User: Which surface of the target does this minibinder cover? The target is the GTP-binding protein Rheb homolog from Haliotis.

Target sequence: MNRESKITLNNDCCDHDELGSFHIAVCGDHGVGKRTLISKLKELWKETVDSVSTKTTYDAYGISDMGLAVTKRNTSRVSSLERVTVCDAYLLVYSLTDAASFQSVVAHRERLLDQHGIAVPIVFVANKVDIAGPTEKVDSVTRDLNITCQWEHGYVEVSAEDDVYIYKVIEQLVKHYTRVGPELRKGSSNA

Starting binder: MDIEELKKKYPRAYERAMDFIEKFKGGPFLKGDVAAIIDRLKSSDNPRLRAVADLLYLLSKKE

Expert: It covers a mostly helical stretch, where the target's Val138, Val141, Leu145 and Cys149 form a nonpolar strip bordered by Asp139, Asp144 and Glu152. The binder has 63 residues, so higher numbers always belong to the target. All structures and changes in binding described here are predictions, not measurements.

User: What does F29M/R40M do?

Expert: The binder's loop residue Phe29 rests on Val141, while Arg40 in helix 3 pairs with Asp139 and touches Thr142. This candidate ranks lower than the start and is dropped. It has no reliable predicted placement, so contacts cannot explain why.

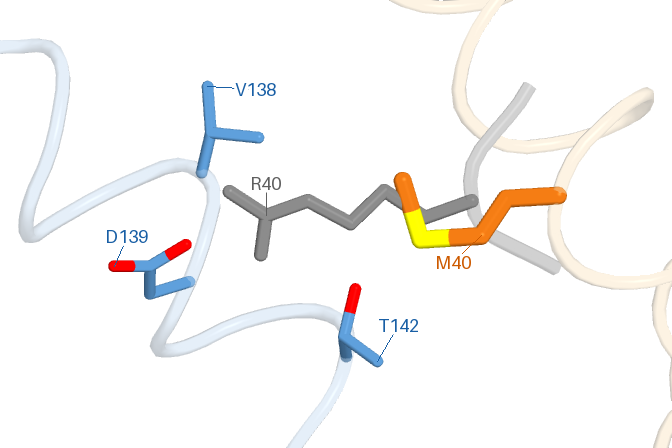
R40M is shown near Val138, Asp139 and Thr142, with the old side chain gray, the new one orange and target residues blue. The close-ups each come from a single predicted structure, whose polar contacts are dashed; only those that persist from model to model count as bonds in the text.

User: And R48K?

Expert: Arg48, in helix 4, forms a salt bridge with Glu152 and hydrogen-bonds to the Cys149 backbone. The ranking is essentially unchanged, so arginine stays. Lysine keeps the bridge without the hydrogen bond, suggesting that this bond is dispensable here.

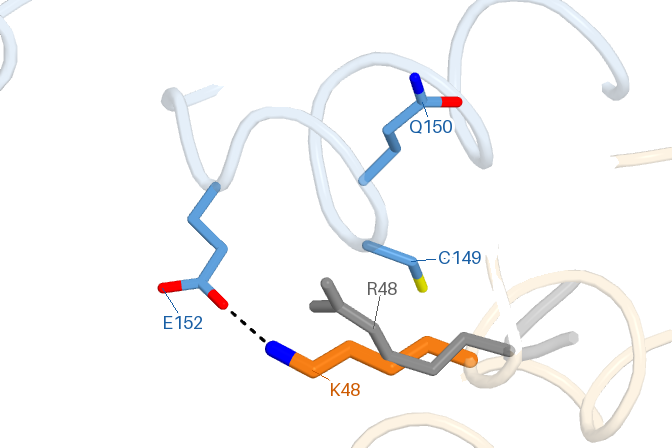
R48K appears beside the target's Cys149, Gln150 and Glu152.

User: What about A36V?

Expert: Ala36, in helix 3, only grazes Val138. The replacement is predicted to boost binding, giving the best design so far. Valine also just brushes Val138, and the binder's Leu49 loses contact with Leu145, so the contacts leave the gain unexplained.

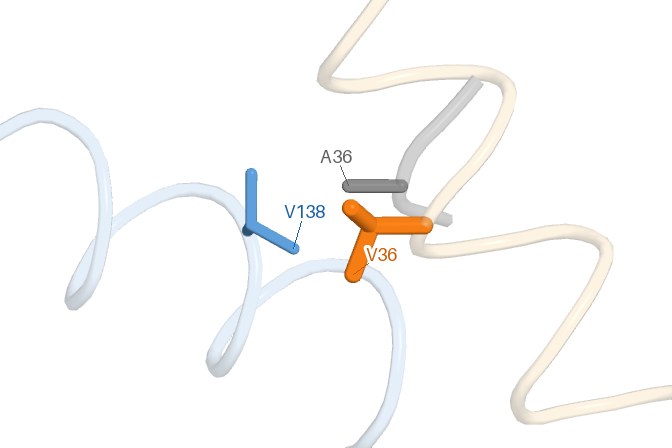
A36V is drawn with the target's Val138.

User: Building on that, how does F20Y/F29V/I37M fare?

Expert: Phe20, in helix 2, lies against Val141, Asp144 and Leu145. Phe29 touches Lys137 and Val141, and Ile37 in helix 3 covers Val138 and Val141. The candidate ranks lower and is discarded. Tyr20 adds a hydrogen bond to Asp144, but Val29 has no lasting contact and Met37 keeps only Val141. Lost packing may outweigh the new bond.

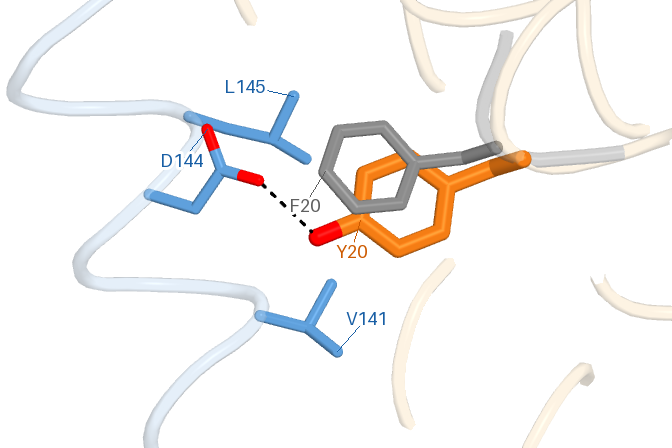
F20Y is shown with the target's Val141, Asp144 and Leu145.

User: What happens with R16M?

Expert: Arg16, in helix 2, forms a salt bridge with Asp144, hydrogen-bonds to Thr148 and touches Cys149. Methionine is predicted to diminish binding, so Arg16 remains. Met16 lies against Leu145 and Cys149, but nonpolar contact apparently cannot make up for arginine's polar interactions.

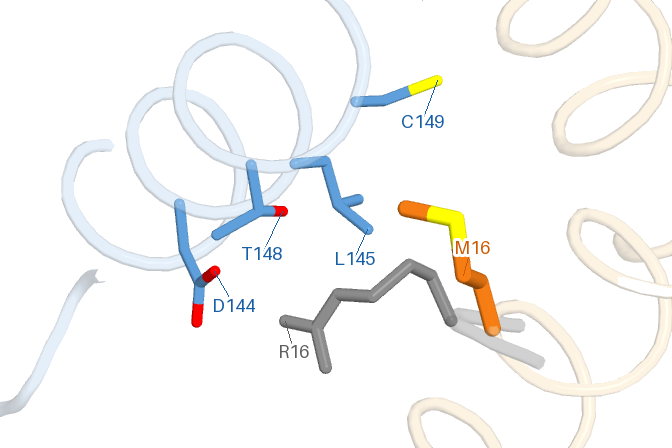
R16M appears among the target's Asp144, Leu145, Thr148 and Cys149.

User: And F29M/I37R/L41A?

Expert: Phe29 meets Lys137 and Val141, Ile37 covers Val138 and Val141, and Leu41 in helix 3 touches Leu145. This combination ranks lower and is set aside. The binder shifts, with Arg37 bonding to Asp139, Thr142 and the Val138 backbone while Arg40 loses its contacts. Met29 has no stable contact and Ala41 scarcely reaches Leu145, so the new polar bonds probably fail to repay the lost nonpolar packing.

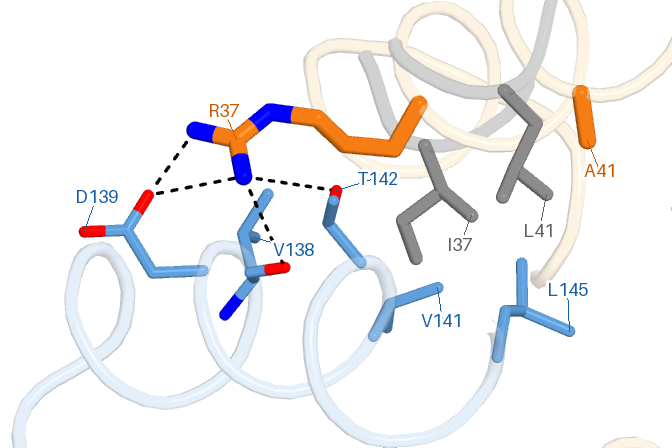
I37R/L41A is drawn with the target's Val138, Asp139, Val141, Thr142 and Leu145.

User: How about R16Y?

Expert: This removes the arginine that engages Asp144, Thr148 and Cys149. It ranks lower, and the best design so far stands. No dependable binding arrangement emerges, although losing the positive charge near Asp144 is a plausible cause.

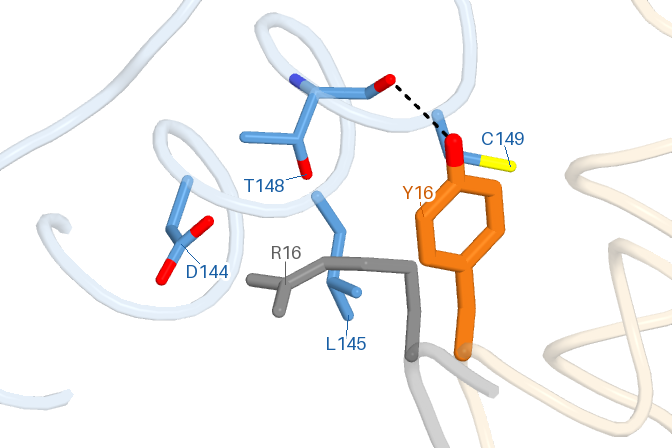
R16Y is shown near the target's Asp144, Leu145, Thr148 and Cys149.

User: What does R16E/R48L do?

Expert: It replaces the arginines paired with Asp144 and Glu152. Predicted binding diminishes, so neither replacement is kept. Glu16 touches Leu145 and Cys149, and Leu48 touches Cys149, but both salt bridges and the accompanying hydrogen bonds vanish. A negative charge probably also suits this acidic border poorly.

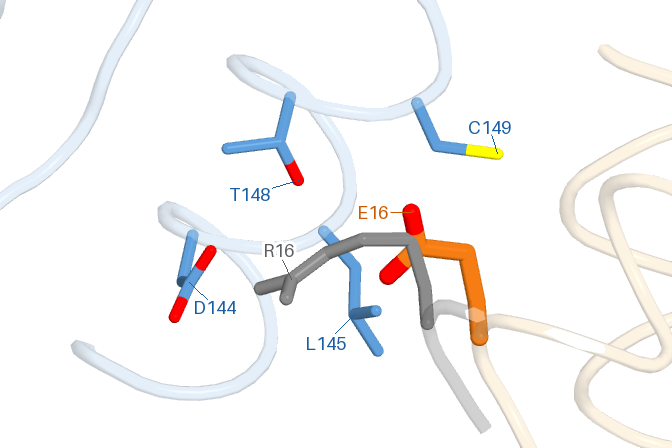
R16E appears with the target's Asp144, Leu145, Thr148 and Cys149.

User: And F20Y/K42L?

Expert: Phe20 sits against Val141, Asp144 and Leu145, while Lys42 in helix 3 has no lasting target contact. This candidate ranks far higher and becomes the best design so far. Tyr20 retains the ring's packing and hydrogen-bonds to Asp144, and the binder's Arg16 and Leu49 gain contact with Leu145. The hydroxyl plausibly helps when Phe29 and Ile37 are intact. Leu42 stays off the target but might stabilize the binder, so neither replacement earns sole credit.

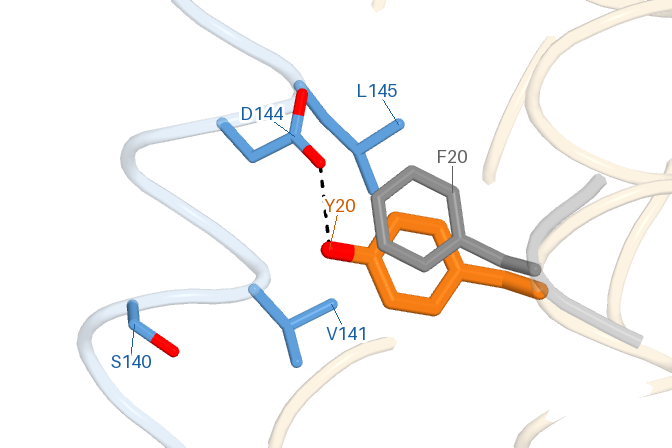
F20Y is drawn beside the target's Ser140, Val141, Asp144 and Leu145.

User: From there, what about F29V/L49F?

Expert: Phe29 now touches Val138 and Val141, and Leu49 in helix 4 meets Leu145, Asn146 and Gln150. The pair ranks far lower and is rejected. Val29 loses hold of the target, Phe49 lies against Thr142, Leu145 and Asn146, and Tyr20 loses Leu145. A smaller loop residue and a bulkier helix residue may together disturb the fit.

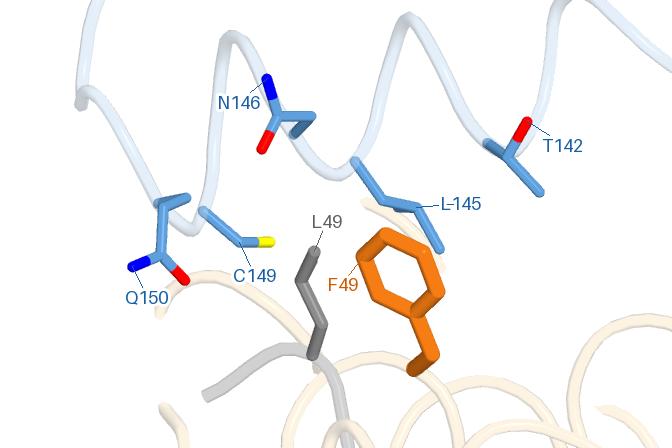
L49F is shown among the target's Thr142, Leu145, Asn146, Cys149 and Gln150.

User: How does R12K/K23A/F29Y compare?

Expert: In helix 2, Arg12 hydrogen-bonds to the Thr148 backbone and sits near the similarly charged Lys175, while Lys23 has no stable target contact. Phe29 covers Val138 and Val141. Together the replacements are predicted to boost binding, and all three carry forward. Lys12 loses the hydrogen bond but remains near Lys175, Ala23 stays off the target, and Tyr29 keeps only Val141. These contacts do not account for the improvement.

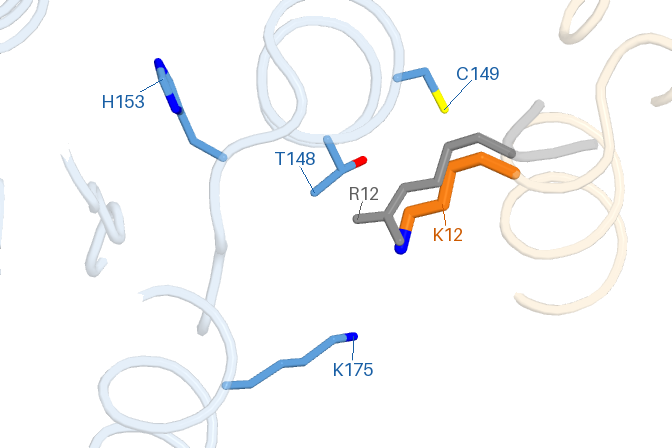
R12K appears near the target's Thr148, Cys149, His153 and Lys175.

User: What happens with G26A/I37V/V52I?

Expert: Gly26 is a loop residue without lasting target contact. Ile37 touches Val138, Val141 and Thr142, and Val52 in helix 4 meets Leu145 and Cys149. The candidate ranks lower and is dropped. Val37 loses Val138, Ile52 keeps the same partners, and Arg16 loses its bond to Thr148. Ala26, still off the target, might strain the loop, or Ile52 might crowd the interface.

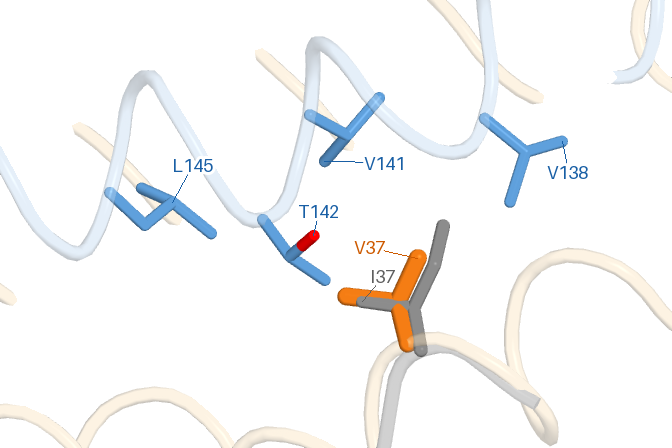
I37V is drawn with the target's Val138, Val141, Thr142 and Leu145.

User: And R40T/D45G?

Expert: Arg40 pairs with Asp139 and touches Thr142, while the loop's Asp45 has no regular target partner. The ranking holds about level, and neither replacement is adopted. Thr40 keeps only Thr142, and the binder's Asn46 gains a hydrogen bond to Gln150. The salt bridge may be dispensable, or the new bond may offset its loss.

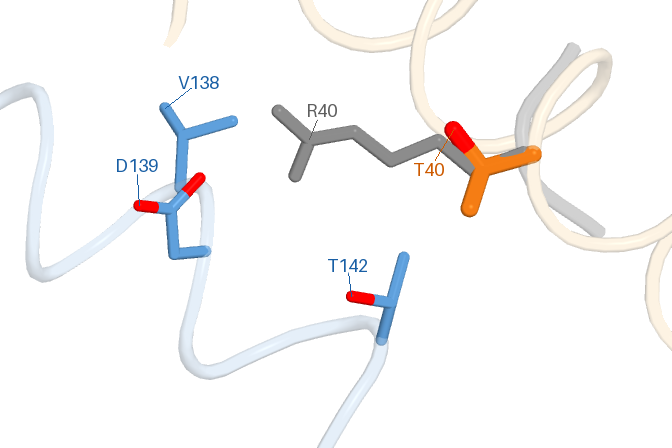
R40T is shown beside the target's Val138, Asp139 and Thr142.

User: What about D33V/D54E?

Expert: Asp33, in helix 3, rests against Val138, and Asp54 in helix 4 makes no sustained target contact. This pair is predicted to diminish binding and is left out. Val33 touches Pro134 instead, while Glu54 remains unengaged. Valine forms helices relatively poorly and may suit this spot less well, though the pair's effects cannot be separated.

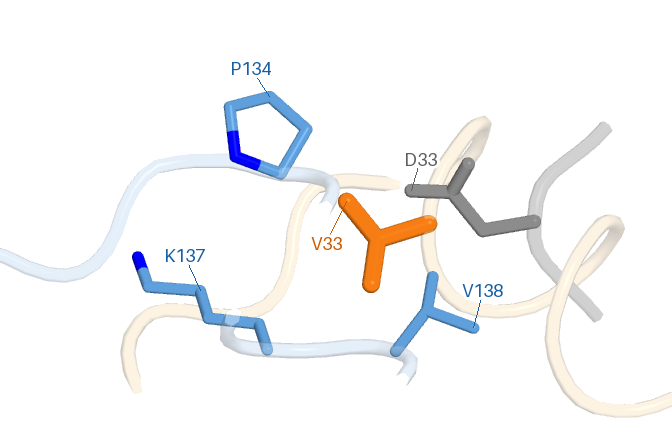
D33V appears with the target's Pro134, Lys137 and Val138.

User: How does D33V/V52I/Y57D fare?

Expert: Asp33 touches Val138, Val52 meets Leu145 and Cys149, and Tyr57 in helix 4 has no stable target contact. The candidate ranks far lower than the best design so far, which stands. Val33 moves to Pro134 and Ile52 keeps its partners, while the binder's Arg48 and Leu49 lose Gln150. Exchanging an aromatic ring for a charge at position 57 might also destabilize the binder's fold.

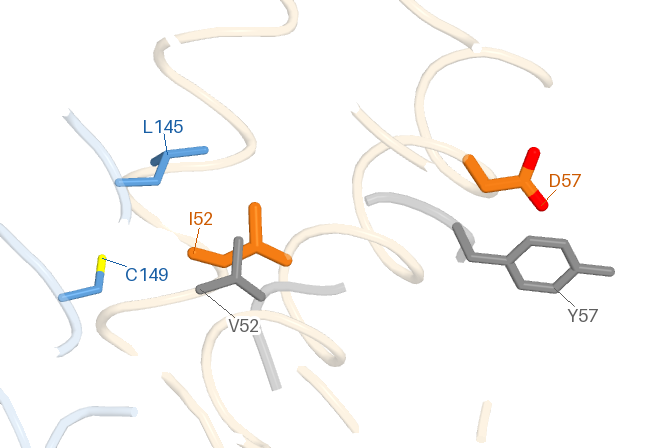
V52I/Y57D is drawn with the target's Leu145 and Cys149.

User: What does I37V do alone?

Expert: Ile37 covers Val138, Val141 and Thr142. Predicted binding is about the same, and isoleucine stays. Valine retains only Val141, which seems sufficient. The decline with G26A/I37V/V52I therefore probably arises from the other replacements or from their combination.

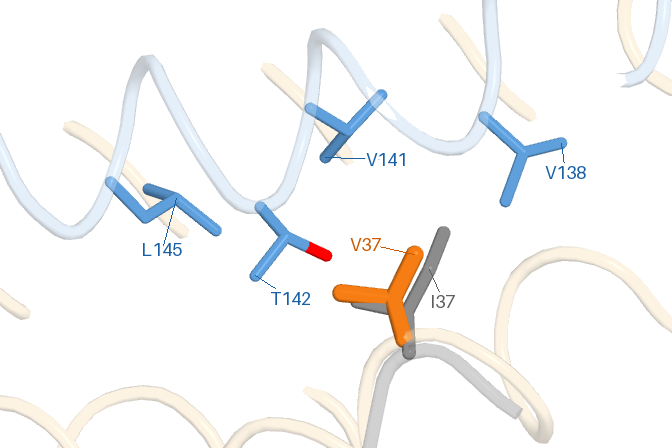
I37V is shown near the target's Val138, Val141, Thr142 and Leu145.

User: And D33V/S60T?

Expert: Asp33 lies against Val138, while Ser60 in helix 4 has no lasting target contact. This candidate ranks lower and is not kept. Val33 still touches Val138 and Thr60 stays off the target, so contacts offer little explanation. Every candidate containing D33V ranks lower, which casts suspicion on it, though it never appears alone.

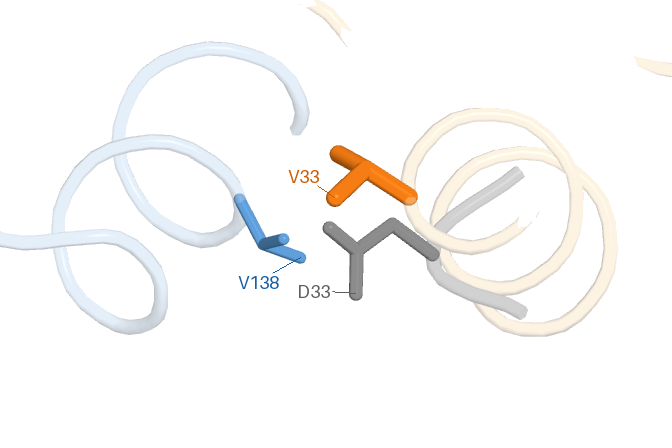
D33V appears beside the target's Val138.

User: Which design is best overall?

Expert: The one carrying R12K/F20Y/K23A/F29Y/A36V/K42L, which ranks far higher than the start and has a confidently predicted interface.

Final sequence: MDIEELKKKYPKAYERAMDYIEAFKGGPYLKGDVAVIIDRLLSSDNPRLRAVADLLYLLSKKE

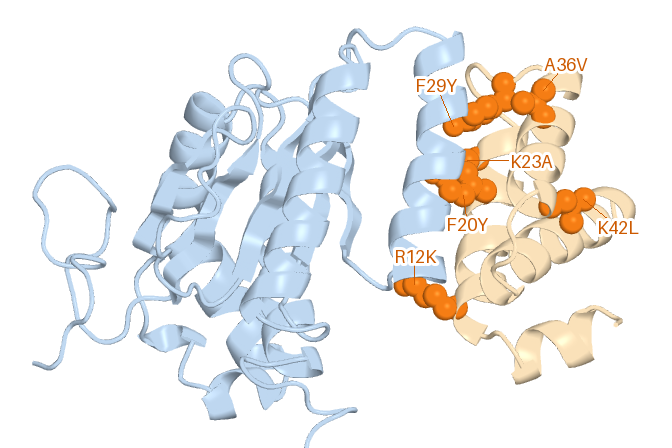
The whole final complex shows the target in pale blue and the binder in pale orange, with side chains that differ from the start as orange spheres.

User: What does this target want from a binder?

Expert: The predictions favor nonpolar cover for the target's central strip, with polar partners along its acidic border. On the binder, that means an aromatic ring at 29 and isoleucine or valine at 37 against Val141, Leu41 and Val52 against Leu145, and Leu49 beside Asn146 and Gln150. Arg16, preferred over every alternative tried, pairs with Asp144, and Tyr20 combines packing with a hydrogen bond to that same residue. Position 48 accepts arginine or lysine, Arg40's salt bridge appears negotiable, and valine is favored over alanine at 36.

The predictions disfavor removing the positive charge at 16. Less certainly, because these replacements come in groups, they also argue against losing the ring at 29, shrinking Leu41, enlarging Leu49 or Val52, and placing valine at 33 or aspartate at 57.